# A minibinder against a Paenibacillus UvdE-family protein

The starting design was a 92-residue minibinder directed at a Paenibacillus protein of the UvdE UV-endonuclease family, or possibly one domain of it. All structures and binding effects described here were inferred by computation, and none was measured.

Target sequence: MTLENDDKTFTAQETLAVCQNLGVPMVLDIHHQWVNNDGEKPWELWSDILKTWQGNLAQADATLDQPLPPKIHVSSPKSPTELRSHADGVEVAPLLAFLREIAPYTPALDVMIEAKSKDTALFDLMKDLSNFSEEGVKILSEASVEVLA

Starting binder: HPLRINFTVDDDDDDDLRSRAYRVYEFVFPDDDDDDDGAYAFIIIFPEPHGDPELWRVSIDADDDLNDDQRARLLEILIDVVIDNRRIFRNR

Predicted structure:
């Protein structure tokens, strides 16, 4: 069982406190944190969020040989006036800024794209990421990359 | 060492999370003296696909204008919902 931060009721910091107290993994939603926060940057919470994935998954029954990586959700606001609505795609720059900040101590991350254009949003995001191949981004497949610390 | 990232796409492009839900909890909080329909909050449990075993996600969908007492009450309820459902999913 996991808990996700929402876009208006509880901030990412408030959600993290619940996850830490109850020993459940936190799914960080980057878009929700952007519109509903306590003044922090999302990577400032990440070391504690990552710990919520390590405790519970380590106690899982022996059905897994390896711990599950943490999972986040990403989207972009539809417009400056529709901040809680999802855009057709995902902006690469905010996502890459987050990834670069967490890369030194995060070996793996699963990212779910929540964008209206679905598979097209993934395709476009991968194309955008490929533009950073000389800046520490390595394309591994049609849906996977590596980011250098 | 590098960070390895795998991307997935959310297959559900509708905003109706409650239609996918395993469980939906609805709460109505009185917000003043004259209402039968005070502020609304939902706590929603639905699938969070992520490896094996299958994970479940708890999310909140509530009115924009909850006051501090309503938020505190909702937080207590959220904690109780997670505790009750965590025992169930731990055994699966």
């Amino acid at each position: 069982m996991t808990l996700e931060n929402d876009d208006k009721t509880f901030t990412a910091q408030e959600t993290l406190a619940v996850c830490q107290n109850l020993g459940v993994p936190m799914v960080l939603d980057i878009h929700h944190q952007w519109v509903n926060n306590d003044g922090e940057k999302p990577w400032e919470l990440w070391s504690d969020i990552l710990k919520t994935w390590q405790g519970n998954l380590a106690q899982a029954d022996a059905t897994l040989d390896q711990p599950l990586p943490p999972k986040i959700h990403v989207s972009s606001p539809k417009s400056p006036t529709e901040l809680r609505s999802h855009a057709d795609g995902v902006e690469v720059a905010p996502l890459l800024a987050f990834l670069r900040e967490i890369a030194p101590y995060t070996p793996a991350l699963d990212v779910m794209i929540e964008a209206k254009s679905k598979d097209t949003a993934l395709f476009d995001l991968m194309k955008d990421l490929s533009n950073f191949s000389e800046e520490g981004v390595k394309i591994l497949s049609e849906a996977s990359v590596e980011v250098l610390a | 060492h590098p960070l390895r990232i795998n991307f997935t796409v959310d297959d559900d492009d509708d905003d109706d999370l409650r239609s996918r839900a395993y469980r939906v909890y609805e709460f109505v909080f009185p917000d003043d003296d004259d209402d039968d329909d005070g502020a609304y909050a939902f706590i929603i449990i639905f699938p969070e696909p992520h490896g094996d075993p299958e994970l479940w996600r708890v999310s909140i969908d509530a009115d924009d204008d909850l006051n501090d007492d309503q938020r505190a009450r909702l937080l207590e309820i959220l904690i109780d919902v997670v505790i009750d459902n965590r025992r169930i999913f731990r055994n699966r």

The binder's first strand ran between two target strands, hydrogen-bonding to both backbones, with L3, I5 and F7 facing a largely hydrophobic surface. Its third strand reached target W53 and K71, its fourth paired with the target's N-terminal strand, and its helix lay against target F10 and L22.

Each round mutated the best design so far, called the parent. Residues belong to the binder unless labelled as the target's.

Round 1. With F7->L and G51->V, predicted affinity decreased. F7, on the first strand, had reached target L95, V111, L125, M126, L129 and V145. Leucine lost these, keeping only target I113, L122 and A143. Loop position 51 had no steady contact in either form, although neighbouring H50 lost some packing. An underfilled pocket was the likely cost, but the mutations were not tested separately.

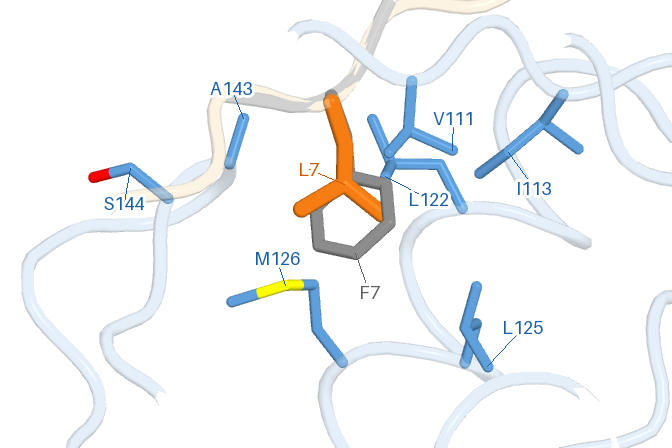
F7->L, with the old side chain gray, the new one orange, and target residues, including I113, L122 and M126, blue. The close-ups each come from a single predicted structure, whose polar contacts are dashed; the text follows the consensus of the predictions, so the two can differ.

Round 2. The design carrying E48->D and V82->Y was predicted to bind far worse. On the third strand, E48 had formed a salt bridge with target K71 and a hydrogen bond with target H73; the shorter aspartate made neither. The helix tyrosine added target M1 and V24 to its contact with target L22. Lost polar reach, crowding by the ring, or both could have been responsible.

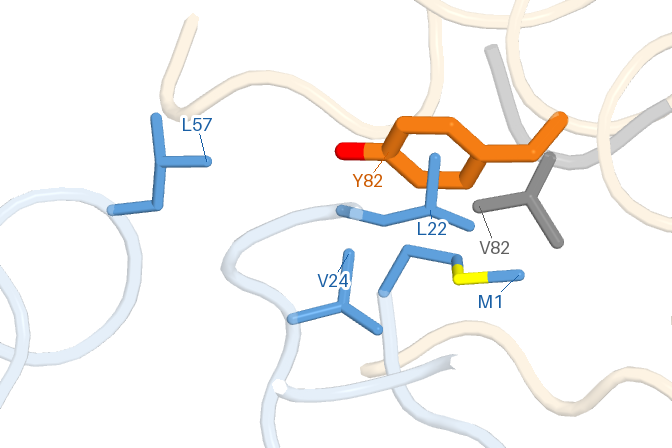
V82->Y beside target M1, L22 and V24.

Round 3. P53->R, R57->H and D84->E came out ahead in the prediction, and this design became the parent. On the fourth strand, H57 traded arginine's salt bridge with target E4 for hydrogen bonds to target T2 and E4, and added packing against target V27. R53 reached target L64 and L68, which proline had not, while E84 made no steady contact. The compact, polar histidine may have suited its site, though no single mutation could be credited.

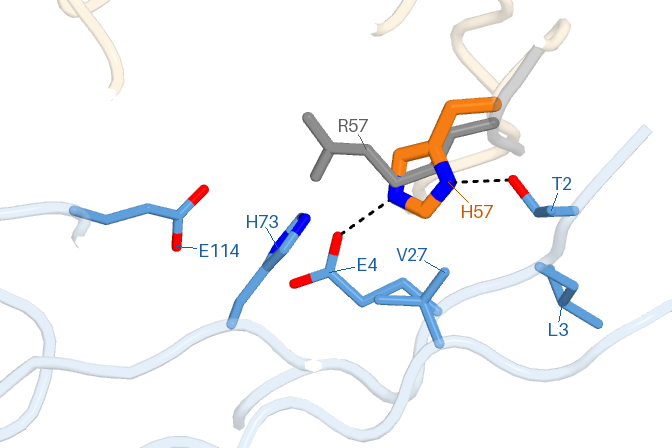
R57->H among target T2, E4, V27 and H73.

Round 4. I5->N, V9->W and V58->L left predicted affinity about the same. Asparagine kept the first strand's backbone bond to target V145 but lost packing with target V111 and V147. W9 added target D119, and L58 lost target M1. The contacts did not explain why a polar residue was tolerated in such hydrophobic surroundings.

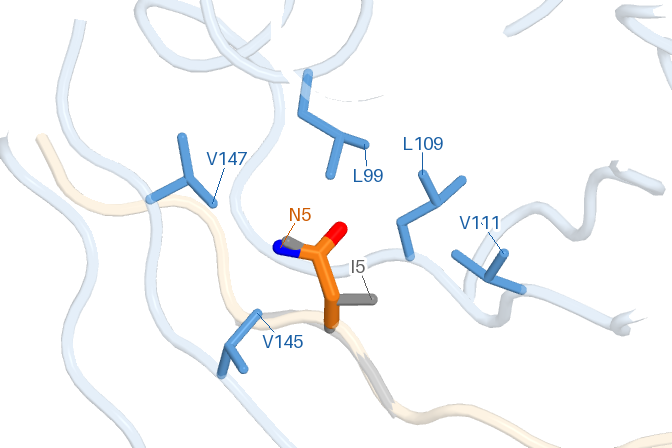
I5->N near target L99, V111, V145 and V147.

Round 5. After D15->N, R53->K and L55->M, the design was expected to bind much like the parent. Lysine gave up the contacts with target L64 and L68, and methionine kept target T2 but lost target W53 and L68. Loop position 15 still had no steady partner. This stretch of fourth-strand packing appeared dispensable.

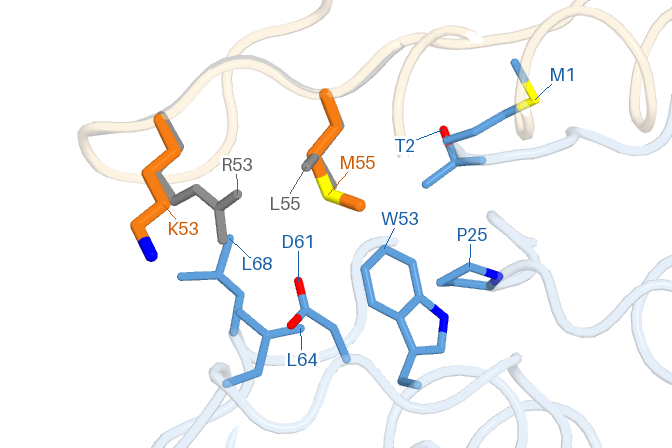
L55->M and R53->K near target T2, W53, L64 and L68.

Round 6. T8->A with D12->Y made no clear difference to the prediction. Alanine preserved the backbone hydrogen bonds to target V111 and I113 and packed against target M112. Loop residue 12 only grazed target K118, before and after. Position 8 seemed to contribute mainly through its backbone.

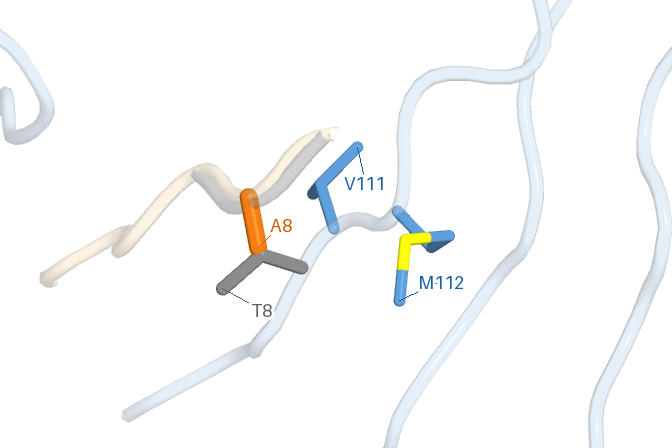
T8->A beside target V111 and M112.

Round 7. Predicted binding held level with H50->F and L74->V. Phenylalanine stayed against target W53 and K71, exchanging target L68 and P69, including a hydrogen bond to the latter's backbone, for target T2 and V27. In the helix, the smaller valine still reached target F10. Histidine's polarity was apparently not essential here.

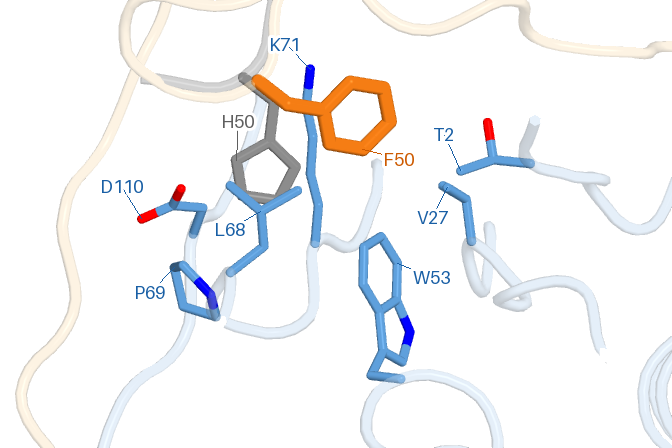
H50->F among target T2, V27, W53 and K71.

Round 8. L3->I and R53->V produced a design predicted to match the parent. Isoleucine lost target L99 but packed against target L109 and V147, while nearby I5 shifted from target V147 to target L109. V53 kept only target L68. The first strand seemed to redistribute its hydrophobic contacts at little cost.

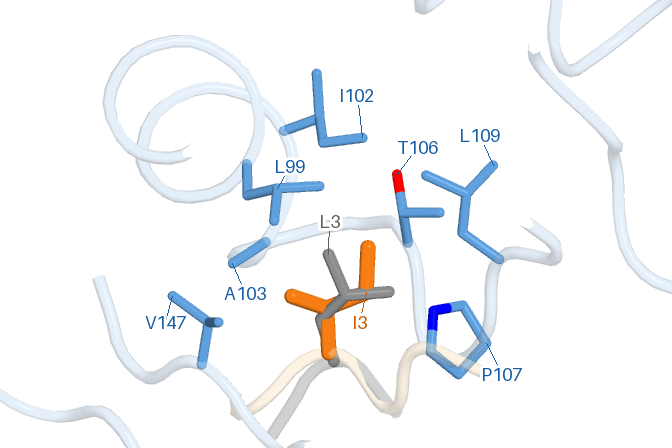
L3->I among target L99, I102, L109 and V147.

Round 9. For L3->I, D10->T and H57->W, predicted affinity fell sharply. I3 repacked as in round 8. T10 removed a negative charge near target E114, but D11 and D13 lost their polar links to target K118. Tryptophan lost histidine's hydrogen bonds to target T2 and E4 and its packing with target V27. A bulky ring at 57 was a plausible cause, although the loop changes could also have mattered.

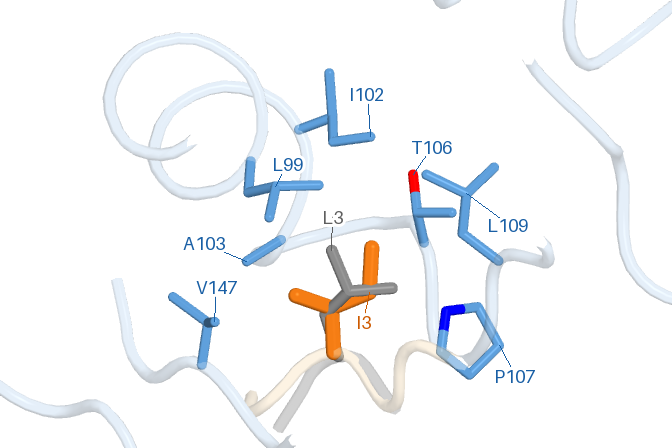
L3->I with target I102, A103, T106 and L109.

Round 10. D10->Y, D13->E and I79->L neither raised nor lowered predicted affinity appreciably. Tyrosine kept the backbone bond to target I113 and removed the like-charge pairing with target E114, while E13 lost the salt bridge to target K118. In the helix, L79 added target V18 alongside target L22. Either these effects cancelled or each was small.

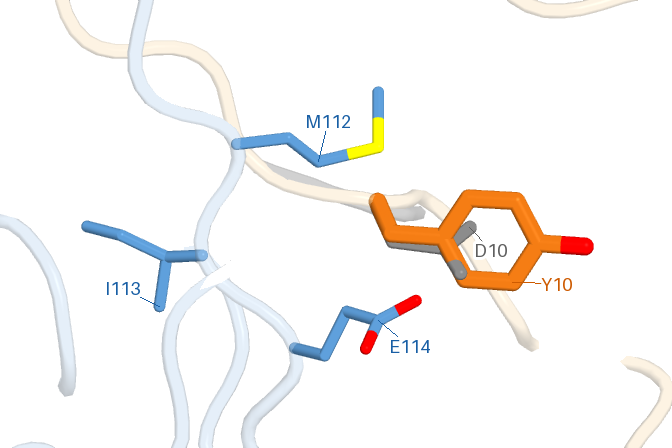
D10->Y beside target M112, I113 and E114.

Round 11. The variant with H50->Y and I79->M was expected to be about as strong a binder as the parent. Tyrosine reproduced histidine's packing and its hydrogen bond to the target P69 backbone. Methionine retained target L22 and added target N21. Both sites seemed to accept substitutes of similar character.

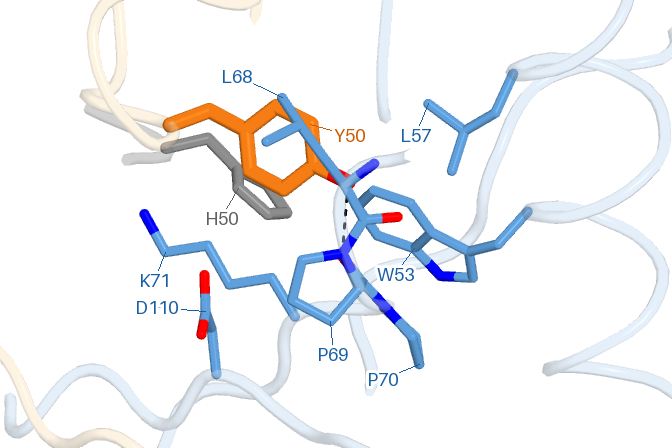
H50->Y among target W53, L68, P69 and K71.

Round 12. N6->D, H57->T and I60->V finished level in the prediction. D6 kept its backbone pairing and gained a hydrogen bond to target S144, but sat near the like charge of target D110. T57 retained only the hydrogen bond to target T2, while S59 bonded to target E4. V60 touched target T9 as well as target F10. A small polar residue thus appeared workable at 57.

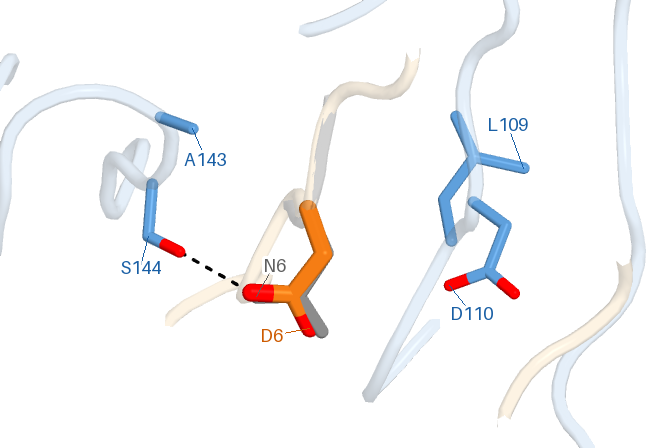
N6->D near target L109, D110 and S144.

Round 13. H57->F, V58->K and L78->F gave what was expected to be a weaker binder. F57 could not form histidine's side-chain hydrogen bonds, and K58 lost both the backbone bond to target E4 and packing with target M1. F78 added target F10. Disturbed pairing along the fourth strand probably outweighed that gain, with either 57 or 58 potentially responsible.

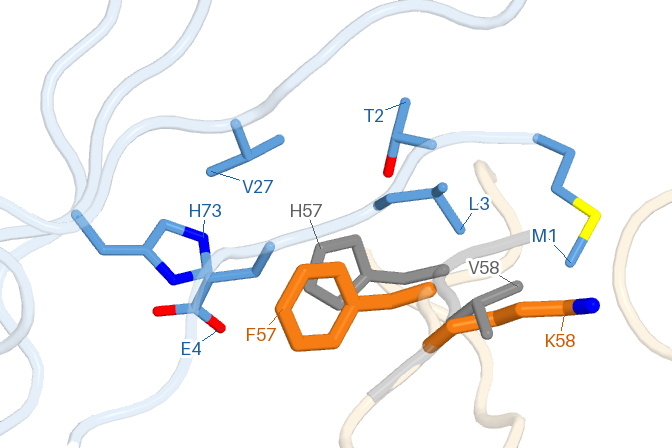
H57->F and V58->K along target M1, T2, L3 and E4.

Round 14. With L3->I, L55->E and R86->G, predicted affinity was essentially unchanged. I3 packed as it had before. Glutamate only brushed target T2 and W53, where leucine had packed, and glycine removed the helix's hydrogen bond to the target L22 backbone. Neither lost interaction appeared critical.

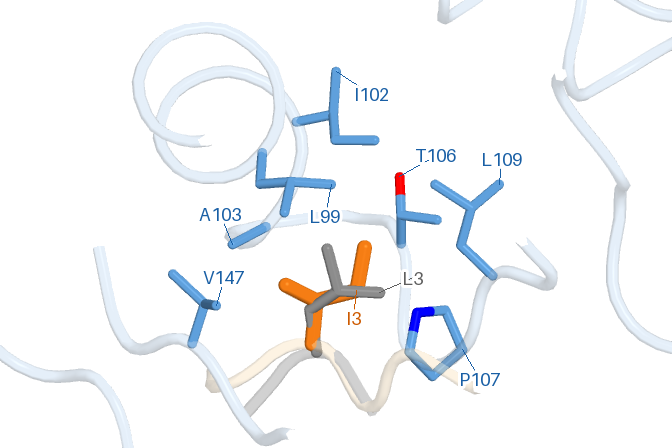
L3->I near target I102, P107, L109 and V147.

Round 15. L3->Y and L66->F came out behind in the prediction. Tyrosine hydrogen-bonded to the target L99 backbone and added packing with target L109 and V147, while F66, in a loop, settled against target T9. However, adjacent R4 lost its backbone bond to target P107. The larger ring at position 3 may have displaced the strand, though it was not tested alone.

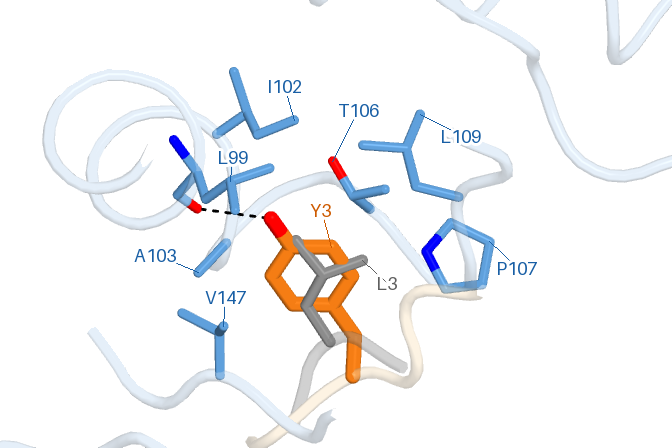
L3->Y among target L99, I102, P107 and V147.

Round 16. The combination of I60->R and I79->V was predicted to bind worse. Arginine kept target F10 and added a salt bridge to target D6 and hydrogen bonds to target T15 and the target E4 backbone. V79 still touched target L22. The contacts offered no clear explanation, although stripping water from a charged group beside a hydrophobic patch can cost more than new bonds repay.

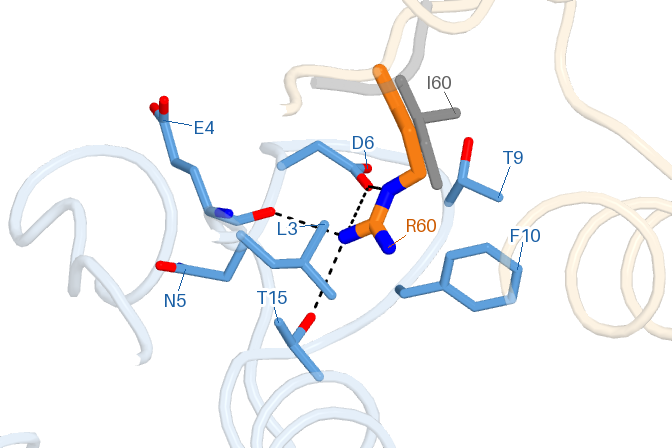
I60->R near target E4, D6, F10 and T15.

Round 17. With W56->P and I60->V, predicted affinity increased, and this design became the parent. Proline kept the backbone bond to target T2 and added packing against target M1, while valine stayed on target F10. Elsewhere, H57, L78 and N85 gained packing, and H50 lost target P69. Proline may have steadied the fourth strand in a favorable shape. I60->V had appeared in the neutral round 12, but with different companions, so proline's role remained an inference.

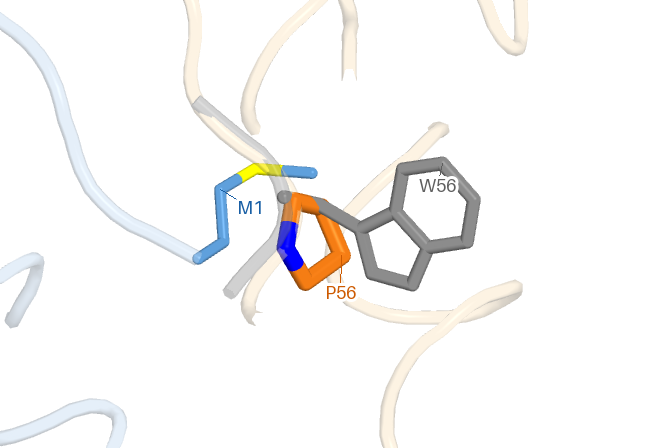
W56->P beside target M1.

Round 18. L3->I and N6->R were predicted to bind about as well as the new parent. I3 again exchanged target L99 for target L109 and V147. R6 kept the backbone bonds to target L109 and V111 and formed a salt bridge with target D110. As aspartate had also been tolerated there, charge at position 6 seemed to matter little.

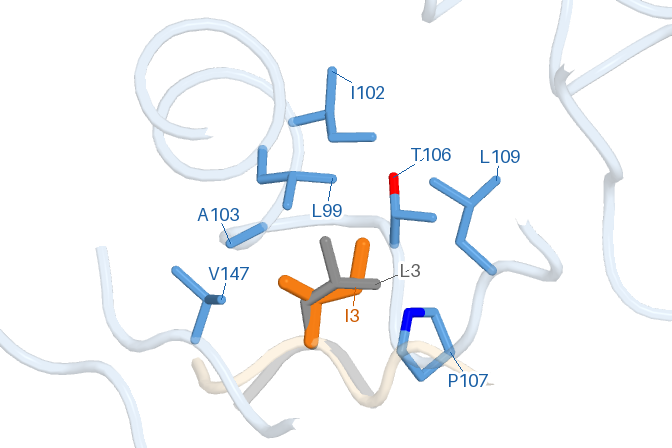
L3->I with target L99, A103, L109 and V147.

The best design was that of round 17, carrying P53->R, W56->P, R57->H, I60->V and D84->E. It was predicted to bind far better than the starting design, with a confidently modelled interface.

Final binder: HPLRINFTVDDDDDDDLRSRAYRVYEFVFPDDDDDDDGAYAFIIIFPEPHGDRELPHVSVDADDDLNDDQRARLLEILIDVVIENRRIFRNR

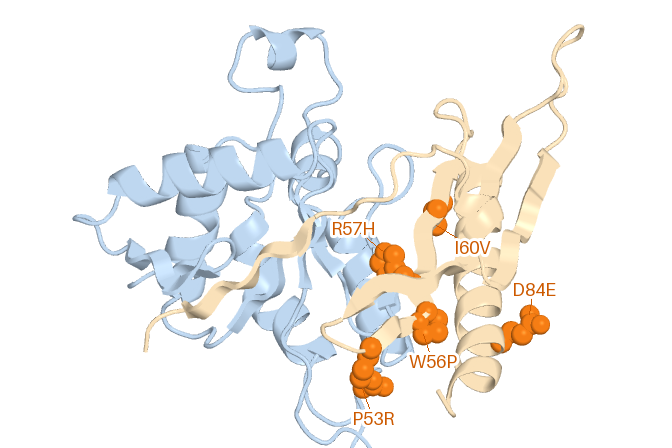
The final complex, with the target pale blue, the binder pale orange and side chains that differ from the start as orange spheres.

Because mutations always came in groups, the lessons for single positions were tentative. The predictions favored intact backbone pairing along binder residues 3–10 and 56–58, with phenylalanine filling the pocket at 7 and leucine or isoleucine at 3. They favored glutamate at 48, long enough to reach target K71, along with proline at 56, a compact polar residue such as histidine at 57, and aliphatic side chains at 58 and 60. Helix residues 74, 75, 78, 79 and 82 supplied hydrophobic cover for target F10 and L22. Positions 6, 8, 50, 53 and 55 tolerated variety.

The changes to avoid were those found in designs predicted to be weaker: shortening the side chain at 7 or 48, placing large aromatics at 3, 57 or 82, and introducing positive charge at 58 or 60. Extra salt bridges and hydrogen bonds did not in themselves ensure better predicted binding.